# A minibinder against ubiquitin-conjugating enzyme E2 R1

A loop proline, flanked by an asparagine and a threonine, offers its nonpolar ring at this site on human ubiquitin-conjugating enzyme E2 R1. A 70-residue minibinder lays its third helix across that ring. None of the binders here has been made or assayed, and all structures and binding effects are predictions.

Target sequence: MARPLVPSSQKALLLELKGLQEEPVEGFRVTLVDEGDLYNWEVAIFGPPNTYYEGGYFKARLKFPIDYPYSPPAFRFLTKMWHPNIYETGDVCISILHPPVDDPQSGELPSERWNPTQNVRTILLSVISLLNEPNTFSPANVDASVMYRKWKESKGKDREYTDIIRKQVLGTKVDAERDGVKVPTTLAEYCVKTKAPAPDEGSDLFYDDYYEDGEVEEEADSCFGDDEDDSGTEES

Starting binder sequence: QTKESLEALTRRESLRAAAQPFDDGMRILDAAEAQLRERATTPELRTAADELVFRVDIFREYMRRRHAAQ

On binder helix 3, I58, F59 and Y62 surround the proline, target P116, while F54 rests against target P7, K11, A12 and L15. From helix 1, binder R11 and L15 touch target T117. Each design is built on the template, meaning the best binder so far, and compared with it.

## Helix 2 and the edge of helix 3

The E38A variant shows essentially unchanged predicted binding. Neither glutamate nor alanine at this helix 2 position keeps contact with the target, so the charge seems dispensable, although the pose shifts. The starting binder remains the template.

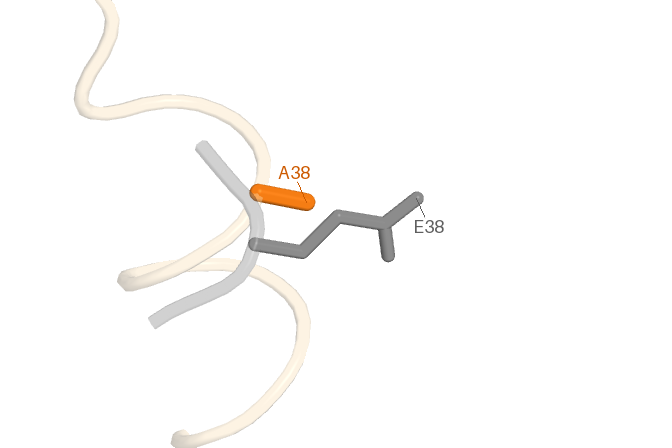
E38A, with no target residue near enough to draw; close-ups show the old side chain in gray, the new one in orange and target residues in blue. Throughout, dashed lines are the polar contacts of just the one model drawn; some don't hold up in repeat predictions, and the text doesn't count them.

Provided R64W is present, the binder's hold on the target is expected to stay about the same. The arginine, late in helix 3, has no lasting partner, whereas tryptophan lies against target M1, A2, R3 and P4. The binder also moves and loses contacts with target L15, P100 and N115, which may cancel the gain. The substitution is dropped.

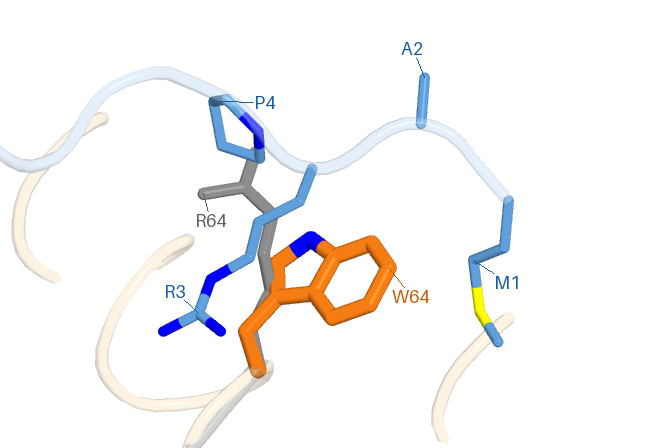
R64W beside target M1, A2, R3 and P4, with the old binder overlaid on the new pose.

## The contact face of helix 3

With F54L and I58H together, the predicted affinity for the target falls sharply. In the template, F54 covers the patch around target A12, and I58 fits against target P69, Y70 and P116. The variant cannot be placed reliably, so its contacts are unknown. Shrinking one nonpolar side chain and making the other polar could each be costly, and this design cannot separate them. Neither is kept.

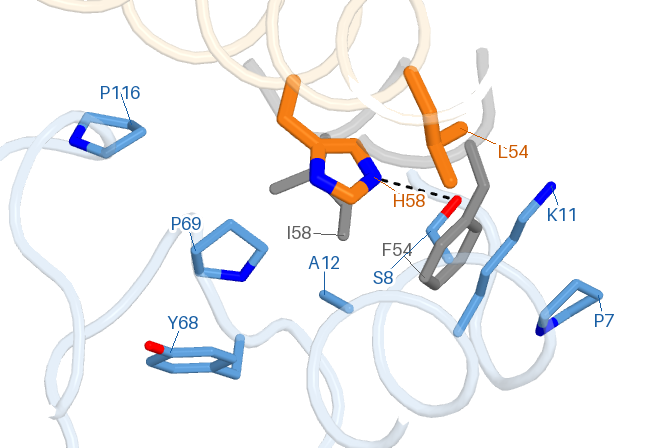
F54L and I58H with target P7, S8, K11, A12, Y68, P69 and P116.

R55Q appears to impair modelled binding. The arginine only grazes target N119, while the glutamine, in a shifted pose, hydrogen-bonds with the acidic stretch from target E217 to E219. Meanwhile binder I58, F59 and Y62 lose target P116, N115 and P100, respectively. The new polar contacts may be poor compensation for that packing, and R55 stays.

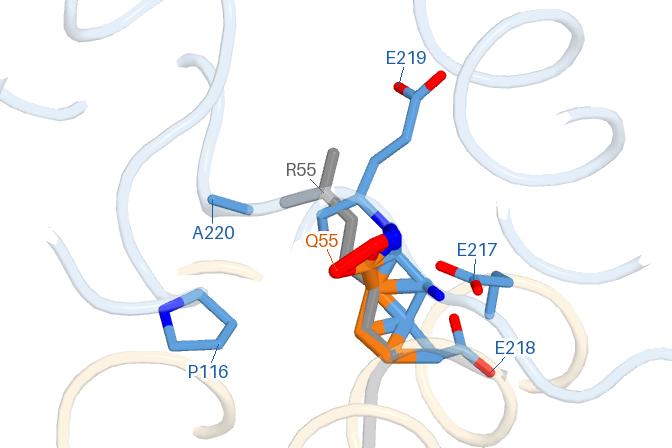
R55Q with target P116 and E217 to A220, the old binder overlaid on the new pose.

When introduced alone into this binder, F54L has little effect on predicted binding. The pose changes, and leucine touches target P4 in place of the phenylalanine's broader patch. This tolerance suggests that the earlier double substitution suffers from I58H or from the combination. The template keeps F54.

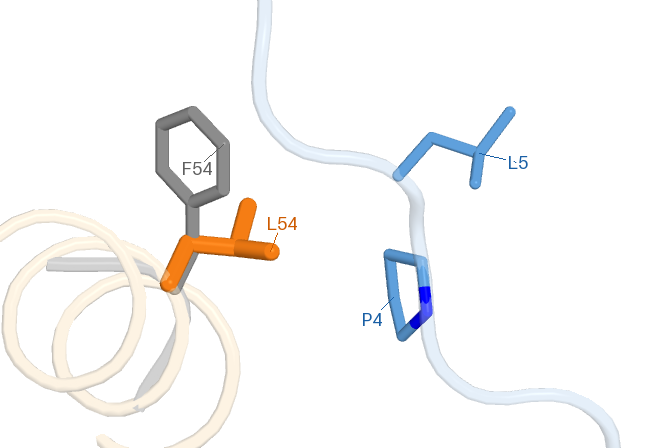
F54L near target P4 and L5, with the old binder overlaid on the new pose.

The T47I variant shows about the same computed binding as the template. Neither side chain engages the target from this spot early in helix 3, so the added nonpolar surface finds no partner. Contacts rearrange elsewhere without net benefit, and the substitution is set aside.

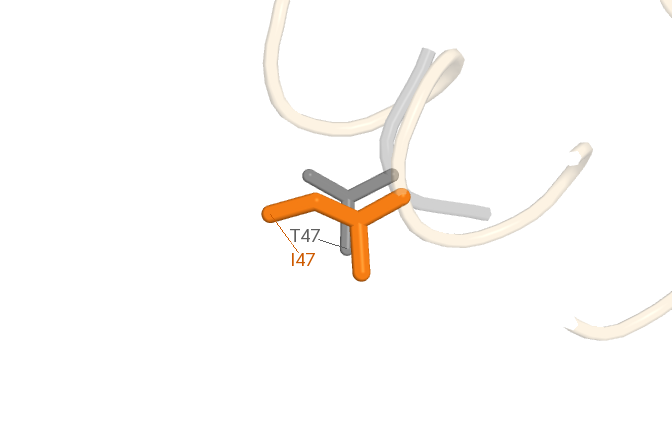
T47I, with no target residue within drawing distance.

Provided F59Y is present, the binder's hold is predicted to loosen. Phenylalanine lies along target N115, P116 and T117, but tyrosine keeps only P116 and T117. In the shifted pose, binder I58 also loses target P116, and binder Y62 loses target P100 and N115. The added hydroxyl may be hard to accommodate against this loop. F59 is retained.

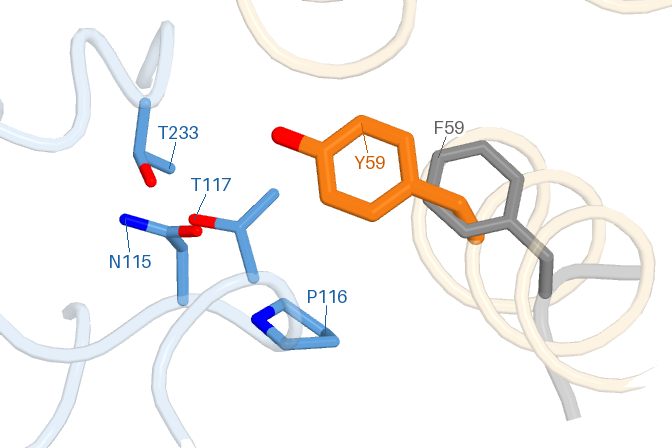
F59Y with target N115, P116, T117 and T233.

## The C-terminal end of helix 3

With R64D, the predicted affinity rises slightly. Neither residue holds a steady contact with the target, so local chemistry does not explain the gain. As the pose adjusts, binder K3 forms a salt bridge with target E23 and binder I58 reaches target P7, while binder Y62 leaves target P100. This design becomes the template.

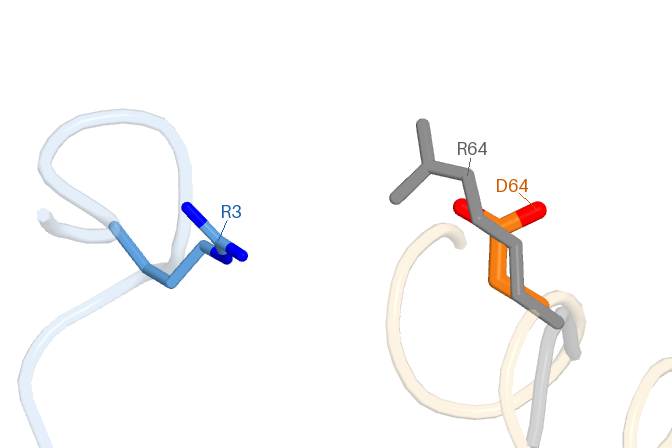
R64D with target R3.

E61R appears to leave modelled binding about where it is. Glutamate rests against target V6, P7 and Y70; arginine keeps Y70 and forms salt bridges with target D209 and E212. Binder F54 and I58 both slip off target P7, so the new charge pairs may merely offset lost packing. E61 stays.

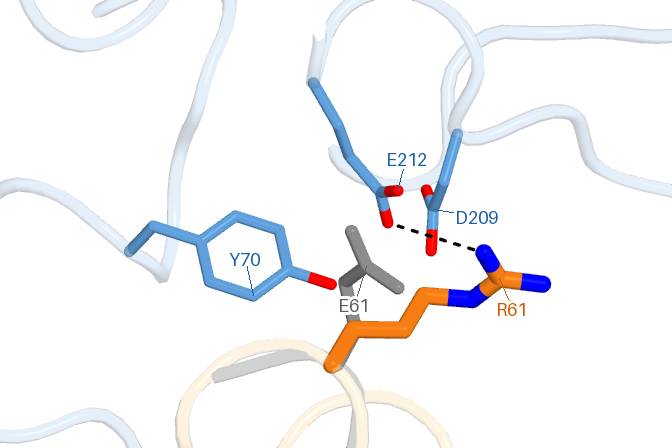
E61R with target Y70, D209 and E212, the old binder overlaid on the new pose.

When introduced into this binder, Y62W slightly improves predicted binding. Tryptophan meets the same target residues as tyrosine, Y70, N115 and P116, and its larger ring may cover them more fully. The gain could also be indirect: binder F54 now touches target Y210 and binder D57 hydrogen-bonds to target Y211, although the salt bridge to target E23 is among the contacts lost. W62 joins D64 in the template.

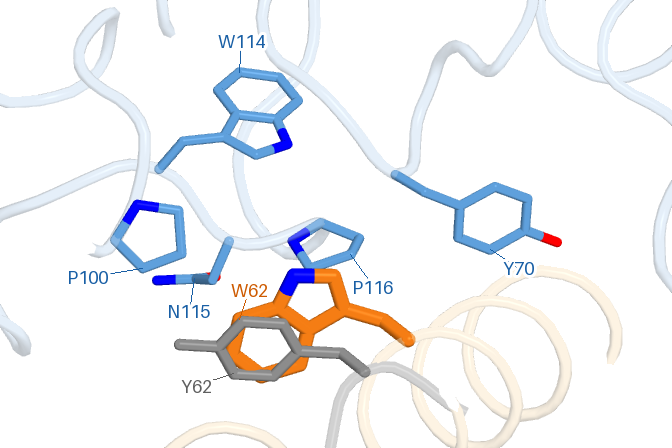
Y62W among target Y70, P100, W114, N115 and P116.

The D64R variant, which restores the original arginine, shows roughly unchanged predicted binding. Position 64 has no stable partner either way. Elsewhere, binder F54 loses target P7, Y210 and Y211, while binder E51 regains target L15. The template keeps D64.

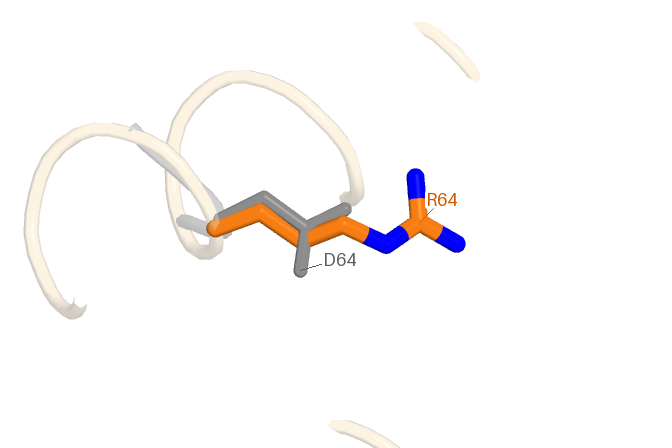
D64R, with the old binder overlaid on the new pose and no target residue close enough to draw.

## The nonpolar side chains of helix 3

Provided F54L is present in the current template, the binder's hold is expected to loosen greatly. Here phenylalanine sits among target P7, K11, A12, L15, Y210 and Y211. Leucine holds none of them, and as the pose shifts, binder D57 loses its hydrogen bond to target Y211. The same substitution is tolerated in the starting binder, so the ring may matter more once the target tyrosines gather around it. F54 stays.

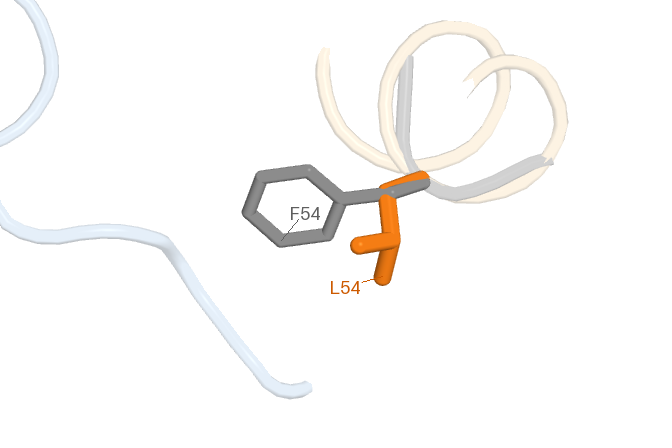
F54L, with the old binder overlaid on the new pose and no target residue in drawing range.

With W62F, the computed affinity stays about where it is. Phenylalanine keeps target N115 and P116 and trades target Y70 for P100. A smaller aromatic ring seems able to serve here, but offers no clear advantage, so W62 remains.

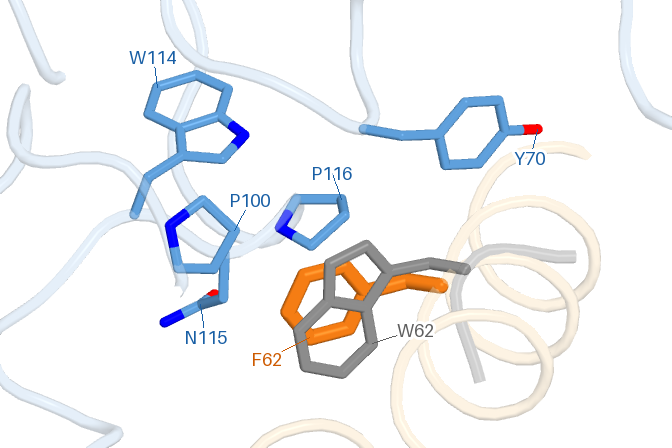
W62F with target Y70, P100, W114, N115 and P116.

I58Y appears to impair predicted binding severely. Isoleucine nestles among target P7, P69, Y70 and P116, whereas the tyrosine variant yields no trustworthy pose. Together with the design containing I58H, this suggests that the recess suits a compact aliphatic side chain better than a ring bearing a polar group. I58 is retained.

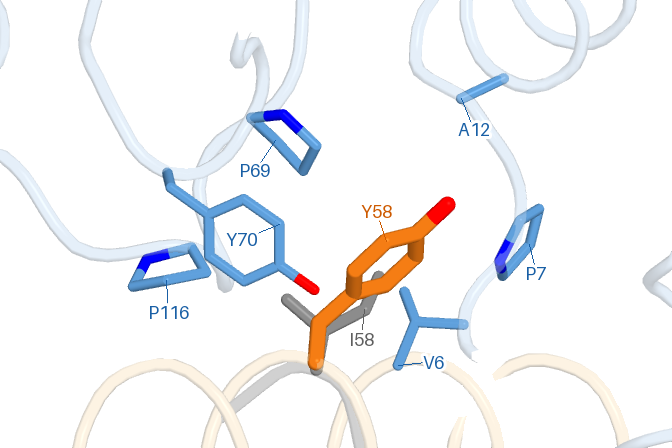
I58Y with target V6, P7, A12, P69, Y70 and P116, the old binder overlaid on the new pose.

## Helix 1 and the length of helix 3

When introduced together, T10Y and T47K slightly improve predicted binding. Neither threonine has a steady target partner. On helix 1, the longer Y10 reaches the target loop, hydrogen-bonding to the backbone of P116 and leaning on T117, while K47 on helix 3 stays free. Binder F54 loses target Y210 and Y211, and the hydrogen bond from binder D57 breaks. The contacts point toward Y10, but its effect is not isolated. Both substitutions enter the template.

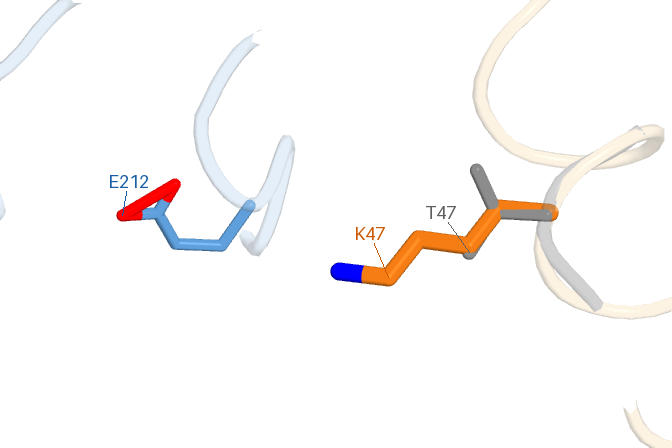
T47K with target E212, the old binder overlaid on the new pose.

The variant carrying K47T and W62F shows little change in predicted binding. Position 47 remains unengaged, and F62 keeps the tryptophan's partners, target Y70, N115 and P116, while adding P100. Since W62F alone is also neutral in the previous template, the lysine probably contributes little. Neither substitution is adopted.

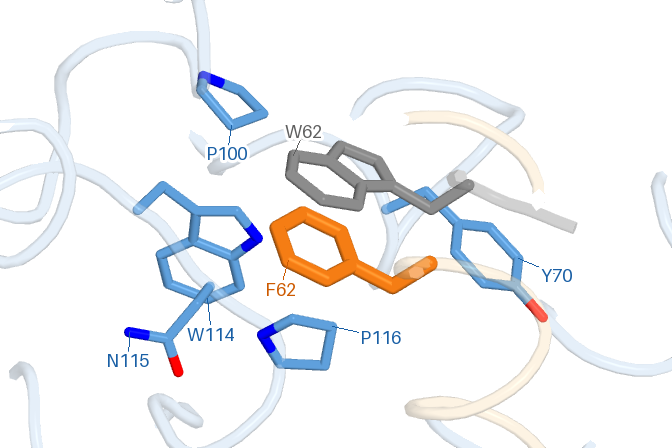
W62F in the double variant, with target Y70, P100, W114, N115 and P116.

Provided D64R is present in this template, the binder's hold is predicted to tighten. Position 64 still makes no lasting contact, but the pose shifts so that binder F54 regains target Y210 and Y211, and binder D57 again hydrogen-bonds to Y211. That recovery may account for the gain. Arginine has now scored below, level with and above aspartate, which suggests an indirect effect that depends on the rest of the binder. R64 is carried forward.

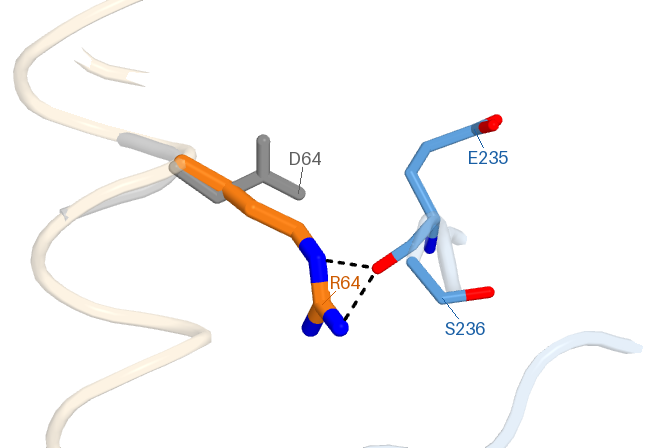
D64R with target E235 and S236, the old binder overlaid on the new pose.

With F59L and E61L, the predicted affinity falls. L59 keeps target P116 and T117 but loses N115, and L61 keeps target Y70 while exchanging V6 for E228, an acidic neighbour ill suited to leucine. Binder Y10 also lets go of the target loop. The loss of N115 echoes F59Y, though either substitution could be responsible. Both are dropped.

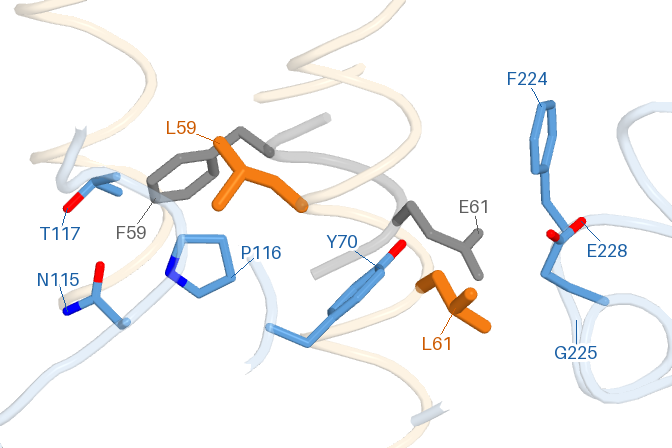
F59L and E61L with target Y70, N115, P116, T117, F224, G225 and E228.

## The whole interface

The best design overall carries T10Y, T47K and Y62W, with position 64 back at its original arginine. Its predicted binding is far better than that of the starting binder, and its interface is modelled with confidence.

Final binder sequence: QTKESLEALYRRESLRAAAQPFDDGMRILDAAEAQLRERATTPELRKAADELVFRVDIFREWMRRRHAAQ

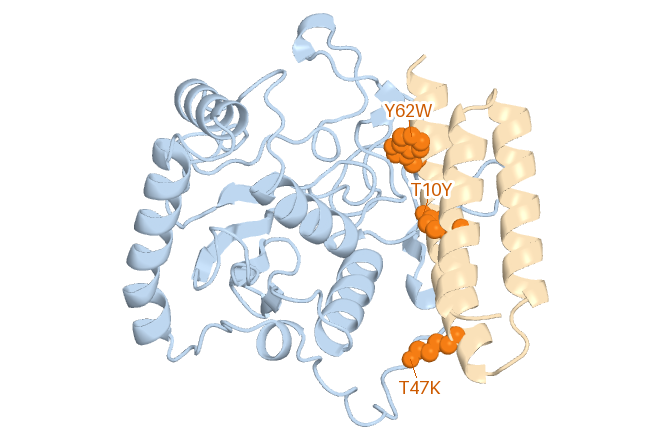
The final complex, with the target in pale blue, the binder in pale orange and side chains that differ from the start as orange spheres.

The predictions favor a nonpolar helical face fitted to the target's prolines and tyrosines. At binder position 54 they favor phenylalanine, spanning target P7, A12, L15, Y210 and Y211. Position 58 suits isoleucine, among target P7, P69, Y70 and P116, and position 59 suits phenylalanine, along target N115 to T117. Position 62 takes an aromatic ring, with tryptophan and phenylalanine about equal. Around this core, the favored pose has hydrogen bonds from binder Y10 and R55 to the backbone of the target's P116 loop, and from binder D57 to target Y211.

The predictions argue against polar rings at binder position 58, a hydroxyl on the ring at 59, glutamine at 55, and leucine at 54 once the target tyrosines are engaged. New peripheral contacts, as from R61 or W64, bring no predicted gain when core packing slips. A substitution at 54 or 64 can behave differently on a new template, so each is best judged alongside the rest of the interface.